The starting design is a nanobody that lies across the strands and nearby loops of its target, an amino acid adenylation domain-containing protein from Paenibacillus.

Target sequence: DGSIEYLGRIDHQVKIRGYRIELGEVEAQLLTVDGIQKAVVTAWENEDGHKDLCAYIVASESMSLPELRNALQPKLPDYMIPTYVVQLDRFP

Starting nanobody: QVQLQESGGGLVQAGGSLRLSCAASGNIDSNYLVGWYRQAPGKEREFVAGIHGEIPLYADSVKGRFTISRDNAKNTVYLQMNSLKPEDTAVYYCAALRILTDAYYWGQGTQVTVSS

This is the structural model for those sequences.
Amino acid sequence: DGSIEYLGRIDHQVKIRGYRIELGEVEAQLLTVDGIQKAVVTAWENEDGHKDLCAYIVASESMSLPELRNALQPKLPDYMIPTYVVQLDRFP
Amino acid sequence: QVQLQESGGGLVQAGGSLRLSCAASGNIDSNYLVGWYRQAPGKEREFVAGIHGEIPLYADSVKGRFTISRDNAKNTVYLQMNSLKPEDTAVYYCAALRILTDAYYWGQGTQVTVSS
């Protein structure tokens, strides 16, 4: 089947606080959340020098970080859940 | 504080190419998503492409035709637009989002017109 290829960037691994994280797995799980149409996850070094996960999404309705985390909690270990989200199709 | 200046818009025939530039007056670092939005007459502004660090992001409607890139030495982000279609006609706005603060900065826009 195409499960490995469906996970997208399965060869994109990052290390955050001792955990090895497959970015493609996080993206795949985001796409299972109702309303999310597109998801890209990146590891990003913040101003303090620590790496965090940021999710970029396109979604049919507004999606807050708490809503996103609640939807991902049963699907991913806590260390794989994005700490920041940007909804690209919404403007302030 | 960041100020953004777009350039490179114009009139082009369908199938043609244009390269948009967005020069920033402030230092754009890894805490910024920098990209392009567009607005056609009578339509809502929509995301086109963005770059965060080295990771490009594209709307489905432009993927494969548009390429976003950055030149850190010039503090400038580029949008190479190939295989242009009349439906790409819009005012293109450069935008920078500072991730942690949700602060948005917008340029004044540059017109792209694609004739059939």

Numbering runs sequentially along each chain. All three binding loops, CDR1, CDR2 and CDR3, reach the target's Trp44 or Tyr56, while the nanobody's framework covers target Leu88 and Phe91. The structures and outcomes here are model predictions, so experiments might show something different.

Every edit is to the nanobody. Each variant is built on and compared with the reference, the best design so far, and its edits carry forward only if it becomes the new reference.

## Variant 1: CDR2 and CDR3

After changing proline 56 to valine and tyrosine 104 to tryptophan, does predicted binding go down? No, it goes up, and this becomes the reference. Tyr104 rested on target Pro92, and the larger tryptophan also reaches Phe91. Val56 grazes target Leu7, where proline had no steady contact. Either edit may help by covering more nonpolar surface.

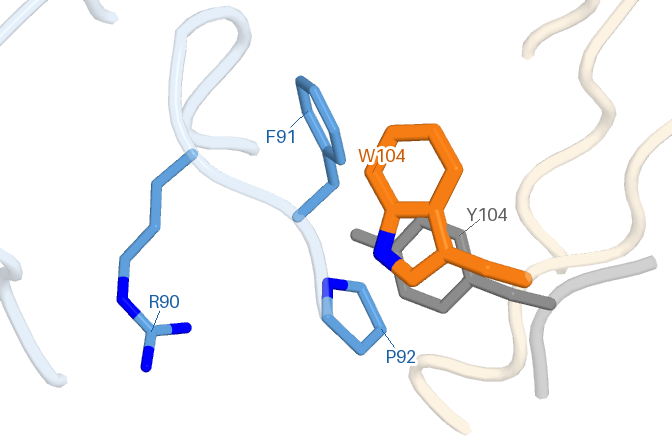
Tyrosine 104 to tryptophan beside target Phe91 and Pro92, with the old side chain gray, the new one orange and target residues blue. Dashes in these pictures mark polar contacts in a single prediction; only those that persist from model to model count as bonds in the text.

## Variant 2: CDR2 and CDR3

Are leucine 57 to threonine, alanine 59 to leucine and leucine 97 to phenylalanine neutral together? No, they are predicted to be detrimental. Leu57 lay against target Val40, Tyr56 and Leu88, but the smaller, more polar threonine keeps only Leu88, a plausible cost. Leu59 loses alanine's faint contact with target Ile4, while Phe97 stays on target Val86.

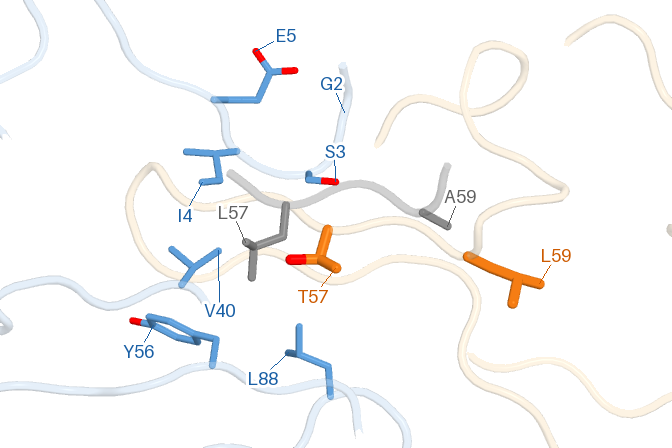
Leucine 57 to threonine and alanine 59 to leucine near target Ile4, Val40, Tyr56 and Leu88.

## Variant 3: CDR1 and CDR2

Which way do asparagine 31 to proline, leucine 33 to phenylalanine and leucine 57 to valine shift affinity? Neither way: predicted affinity is about unchanged. Pro31 stays against target Glu47, and Phe33 trades target Tyr56 for Val86 and Leu88. Val57 leaves target Val40 and Tyr56 but finds Ile4, so gains and losses may cancel.

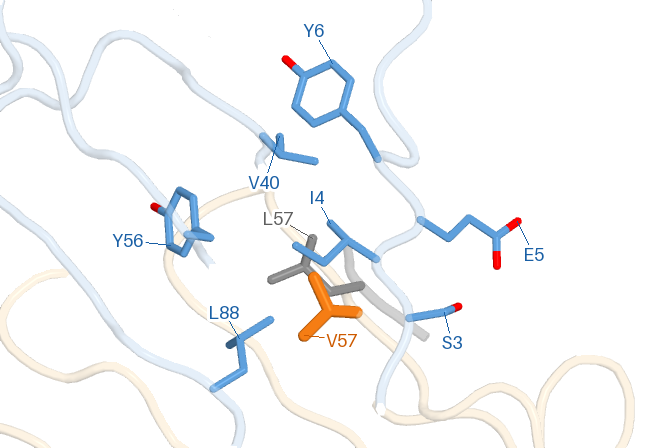
Leucine 57 to valine among target Ile4, Val40, Tyr56 and Leu88.

## Variant 4: CDR2 and CDR3

Do leucine 57 to lysine, leucine 97 to phenylalanine and leucine 100 to isoleucine improve, impair or maintain binding? They are predicted to impair it severely. No reliable pose emerges, so the new contacts are unknown. Lysine's charge in place of a leucine on nonpolar surface is a suspect, although Leu100 also had a useful seat on target Trp44, Glu47 and Tyr84.

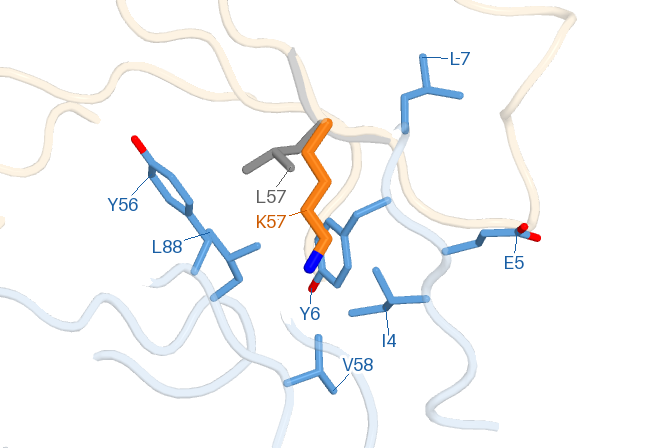
Leucine 57 to lysine, laid onto the earlier design's pose, near target Ile4, Tyr56 and Leu88.

## Variant 5: CDR2 and CDR3

With valine 56 to leucine, leucine 57 to asparagine and arginine 98 to lysine, does binding fall? Yes, predicted binding falls sharply. The nanobody's placement is too uncertain to read contacts. Asparagine probably suits Leu57's greasy site poorly, but the variant also replaces the arginine that paired with target Glu47.

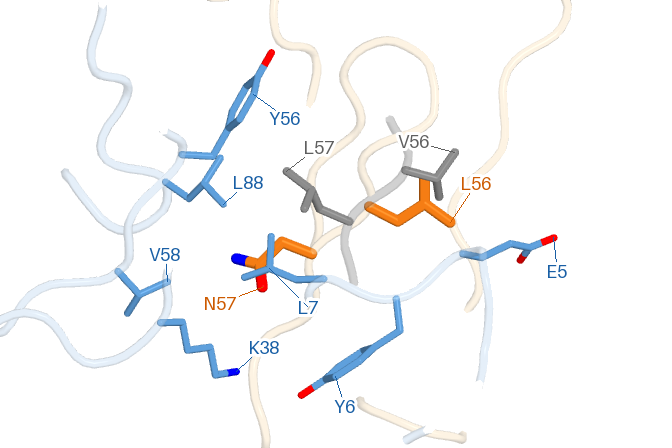
Leucine 57 to asparagine and valine 56 to leucine near target Leu7, Tyr56 and Leu88.

## Variant 6: CDR1 and CDR2

Is pairing serine 30 to isoleucine with leucine 57 to arginine neutral? No, it is predicted to be very damaging. The nanobody adopts a different pose, with Arg57 leaving target Val40 and Tyr56 for Val58 and a salt bridge to Asp89. Ile30 leans on target Trp44 without serine's backbone hydrogen bond. The new charge pair apparently cannot offset these losses.

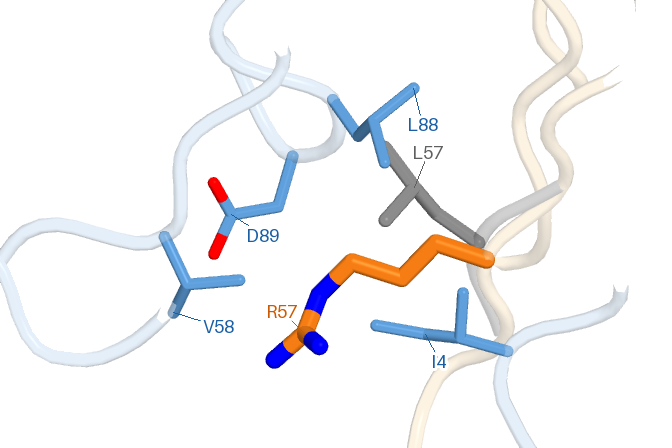
Leucine 57 to arginine near target Val58, Leu88 and Asp89, with the old binder laid onto the new pose.

## Variant 7: CDR2

Where do histidine 52 to valine, isoleucine 55 to proline and tyrosine 58 to asparagine take affinity? Steeply downward, by prediction. His52 hydrogen-bonded to target Trp44 and Tyr56, which valine's side chain cannot do. Pro55 trades target Thr42 and Tyr56 for Val40, Asn58 gives up target Leu7, and the pose shifts. Any of these could contribute.

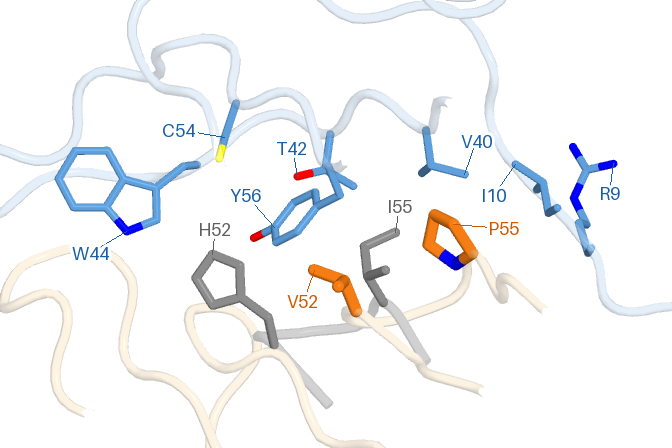
Histidine 52 to valine and isoleucine 55 to proline near target Val40, Thr42, Trp44 and Tyr56.

## Variant 8: CDR1 and CDR3

Do serine 30 to lysine, leucine 33 to valine and tryptophan 104 to proline help, hurt or preserve binding? They are expected to hurt it. Lys30 swaps a backbone hydrogen bond to target Trp44 for a bond to Glu45's backbone, while Pro104 keeps target Phe91 and Pro92. Val33 moves to target Val86 and Phe91, and both it and Leu57 lose target Tyr56, which may be the cost.

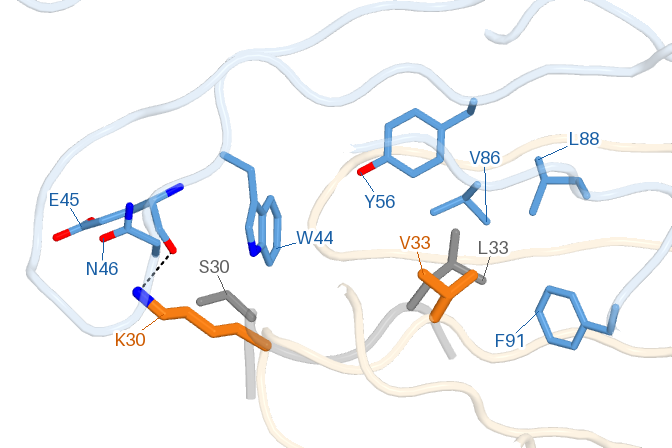
Leucine 33 to valine and serine 30 to lysine near target Trp44, Glu45, Tyr56 and Val86.

## Variant 9: CDR2 and CDR3

After histidine 52 to asparagine, isoleucine 55 to glutamate and leucine 100 to glutamine, does binding decline? No, predicted binding stays about level. Gln100 still lies on target Trp44 and Tyr84, perhaps because it is long enough to stand in for leucine. Asn52 loses histidine's hydrogen bonds and Glu55 loses target Tyr56, so the contacts do not explain this tolerance.

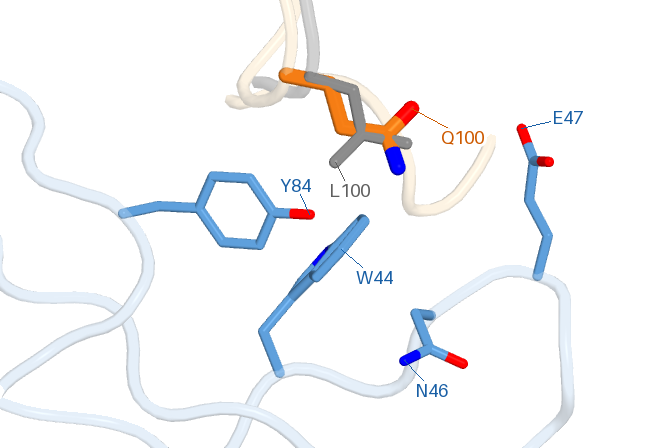
Leucine 100 to glutamine beside target Trp44, Glu47 and Tyr84.

## Variant 10: all three loops

Are asparagine 31 to serine, leucine 57 to isoleucine and leucine 100 to asparagine a neutral set? No, predicted binding suffers. The pose shifts, although Ile57 keeps leucine's partners. Ser31 loses target Glu47, and Asn100 has no lasting contact. Being shorter than glutamine, asparagine may fail to reach target Trp44 and Tyr84.

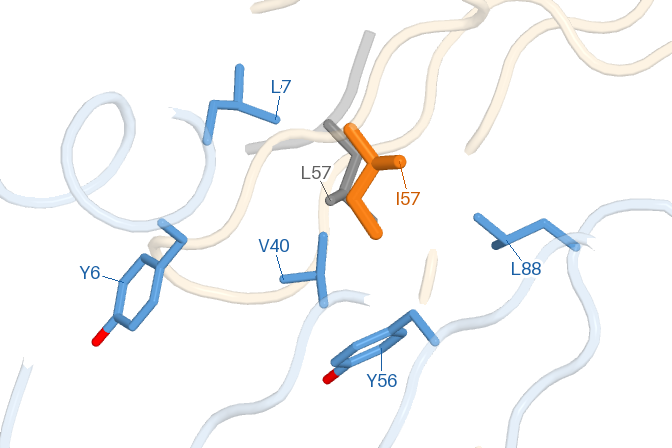
Leucine 57 to isoleucine against target Val40, Tyr56 and Leu88.

## Variant 11: CDR2 and CDR3

Which direction does affinity move with leucine 57 to threonine and leucine 100 to phenylalanine? Far downward, in the prediction. Thr57 again loses target Val40 and Tyr56, this time touching Ile4 as well as Leu88. Phe100 keeps target Trp44 and Tyr84 but loses Glu47. The pose shifts, possibly to accommodate the bulkier ring.

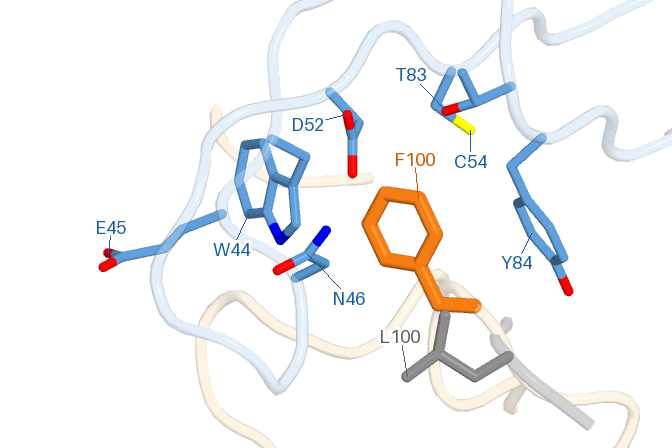
Leucine 100 to phenylalanine beside target Trp44 and Tyr84.

## Variant 12: all three loops

Do leucine 33 to isoleucine, leucine 57 to valine and isoleucine 99 to valine improve, impair or maintain binding? They likely impair it greatly. Ile33 keeps target Tyr56 and adds Val86, while Val99 keeps target Trp44 but loses Tyr84. Val57 makes the same contacts as in variant 3, where it was tolerated, so suspicion falls on its companions, especially the shortened residue 99.

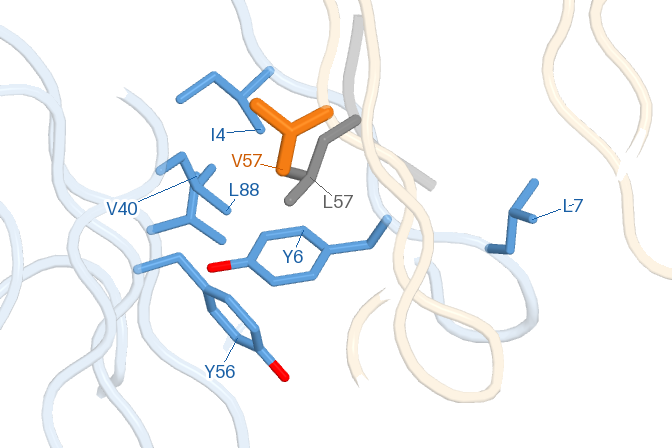
Leucine 57 to valine near target Ile4, Val40, Tyr56 and Leu88.

## Variant 13: CDR1 and CDR2

With leucine 33 to phenylalanine, isoleucine 55 to leucine and leucine 57 to isoleucine, does binding weaken? No, predicted binding strengthens, making this the reference. Phe33 adds target Leu88, Leu55 adds target Val40, and Ile57 exchanges target Val40 for Ile4. All three keep hold of target Tyr56, suggesting that they pack better as a group, even though His52 loses its hydrogen bond to target Trp44.

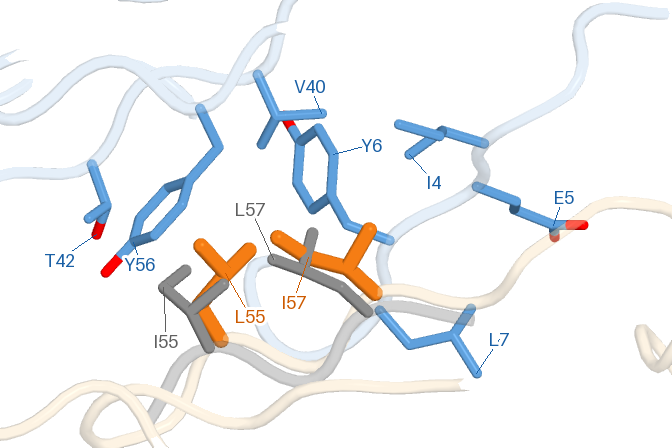
Leucine 57 to isoleucine and isoleucine 55 to leucine around target Ile4, Val40, Thr42 and Tyr56.

## Variant 14: CDR3

Are leucine 97 to asparagine, arginine 98 to aspartate and alanine 103 to lysine neutral together? No, they are predicted to be beneficial, and this becomes the reference. Asn97 only brushes target Val86, Asp98 gives up the salt bridge to target Glu47, and position 103 still has no steady contact. These changes do not explain the gain. It may be indirect, as Phe33 now reaches target Val86 and His52 regains its bond to target Trp44.

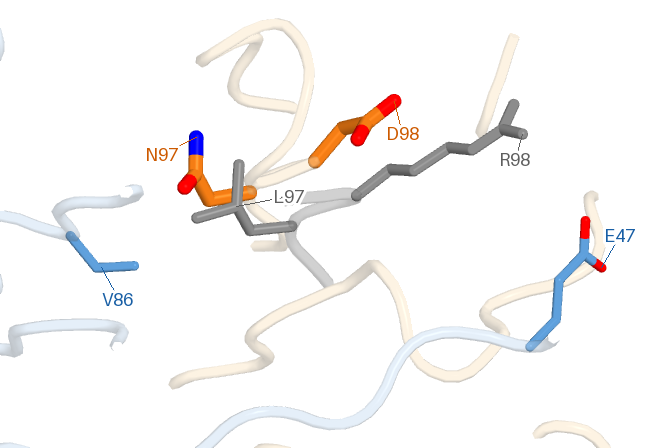
Leucine 97 to asparagine and arginine 98 to aspartate near target Glu47 and Val86.

## Variant 15: CDR1 and CDR3

Which way do serine 30 to glycine and aspartate 102 to glycine push affinity? Neither way, as predicted affinity holds about steady. Gly30 keeps the hydrogen bond to target Trp44, which uses the nanobody's backbone. Gly102 loses the salt bridge to target Arg90, suggesting that this pair adds little.

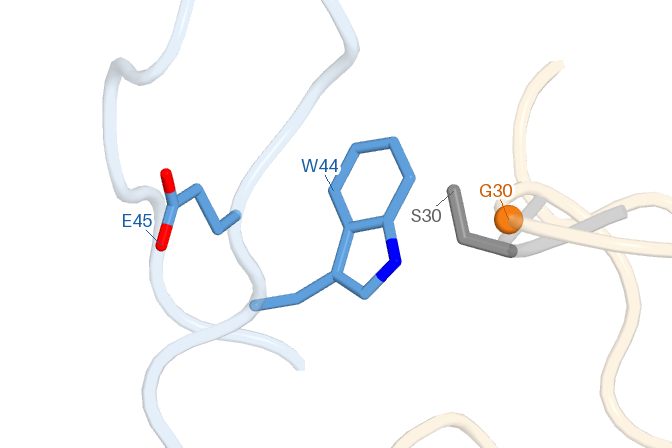
Serine 30 to glycine beside target Trp44 and Glu45.

## Variant 16: CDR1 and CDR2

Do serine 30 to glycine and glutamate 54 to arginine raise, lower or maintain binding? They likely maintain it. Gly30 again preserves the backbone bond. Residue 54 only skims target Gly8 with either charge, which probably explains why the reversal passes quietly.

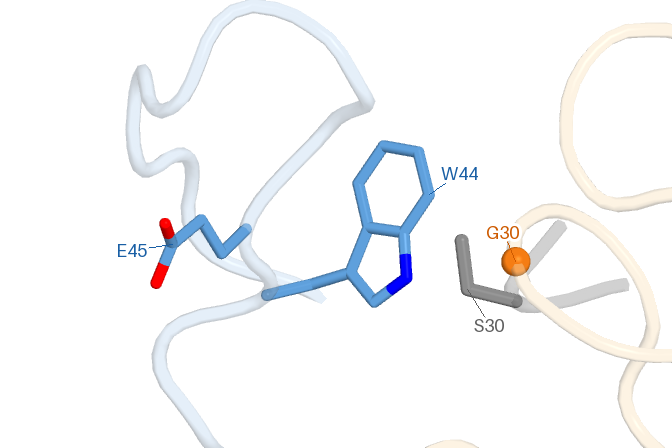
Serine 30 to glycine next to target Trp44 and Glu45.

## Variant 17: CDR2

After glutamate 54 to leucine, leucine 55 to isoleucine and isoleucine 57 to arginine, does binding drop? Yes, predicted binding plunges. Leu54 gains target Tyr6 and Leu7, and Ile55 adds target Thr42. But the loop slips along the target, with Val56's backbone pairing with target Glu5 instead of Leu7. Arg57 bonds to the backbone of target Gly2 and, like Phe33, loses target Tyr56. Charge at this nonpolar site is again a likely culprit.

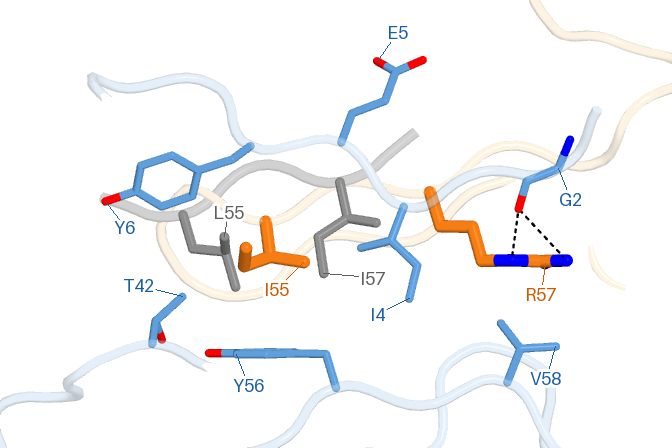
Isoleucine 57 to arginine and leucine 55 to isoleucine near target Gly2, Ile4, Thr42 and Tyr56.

## Variant 18: CDR1 and CDR2

Are serine 30 to tyrosine and tyrosine 58 to histidine neutral? Yes, roughly neutral in predicted binding. Tyr30 keeps the backbone bond and adds packing against target Trp44 and Glu47. His58 trades contact with target Leu7 for a backbone hydrogen bond to Glu5. The changes may offset each other.

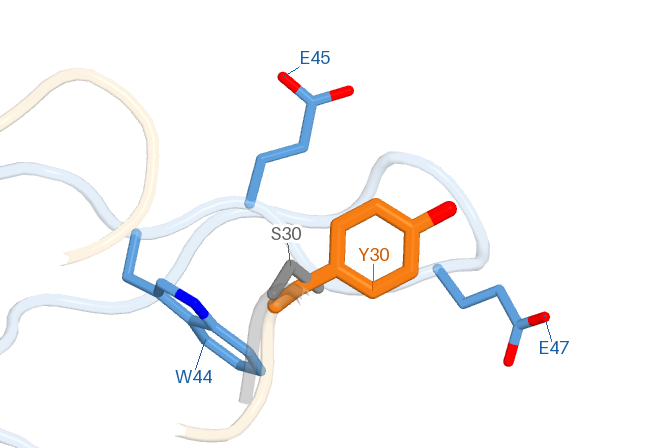
Serine 30 to tyrosine beside target Trp44, Glu45 and Glu47.

## What this target wants

The best design is variant 14, which also carries the edits of variants 1 and 13. It is predicted to bind far better than the start, with a confidently modelled interface.

Final nanobody: QVQLQESGGGLVQAGGSLRLSCAASGNIDSNYFVGWYRQAPGKEREFVAGIHGELVIYADSVKGRFTISRDNAKNTVYLQMNSLKPEDTAVYYCAANDILTDKWYWGQGTQVTVSS

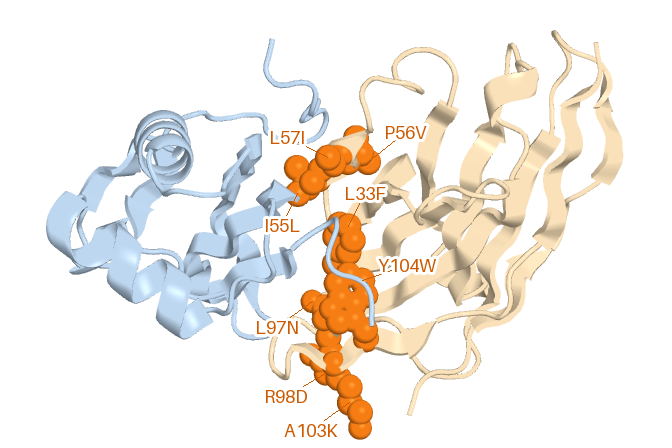
The whole final complex, with the target pale blue, the binder pale orange and side chains that differ from the start as orange spheres.

Because edits came in groups, the lessons are inferences. The predictions favor nonpolar side chains around target Tyr56, here the nanobody's Phe33, Leu55 and Ile57, with His52 hydrogen-bonding alongside. Position 57 looks the most demanding: leucine or isoleucine suits it, valine is tolerated in one setting, and every variant with a polar or charged residue there fares worse.

On target Trp44 and Tyr84, the predictions favor the nanobody's Ile99 and Leu100. Glutamine is tolerated at 100, but variants with asparagine, isoleucine or phenylalanine there lose ground. The nanobody's Val56 pairs its backbone with target Leu7, while its Tyr37, Phe47, Trp104 and Trp106 cover the surface from target Val86 to Pro92.

The salt bridges from nanobody positions 98 and 102 appear dispensable, and position 30 accepts serine, glycine or tyrosine, all of which keep its backbone bond. Above all, the predictions favor keeping the nonpolar center well filled and avoiding charge at position 57.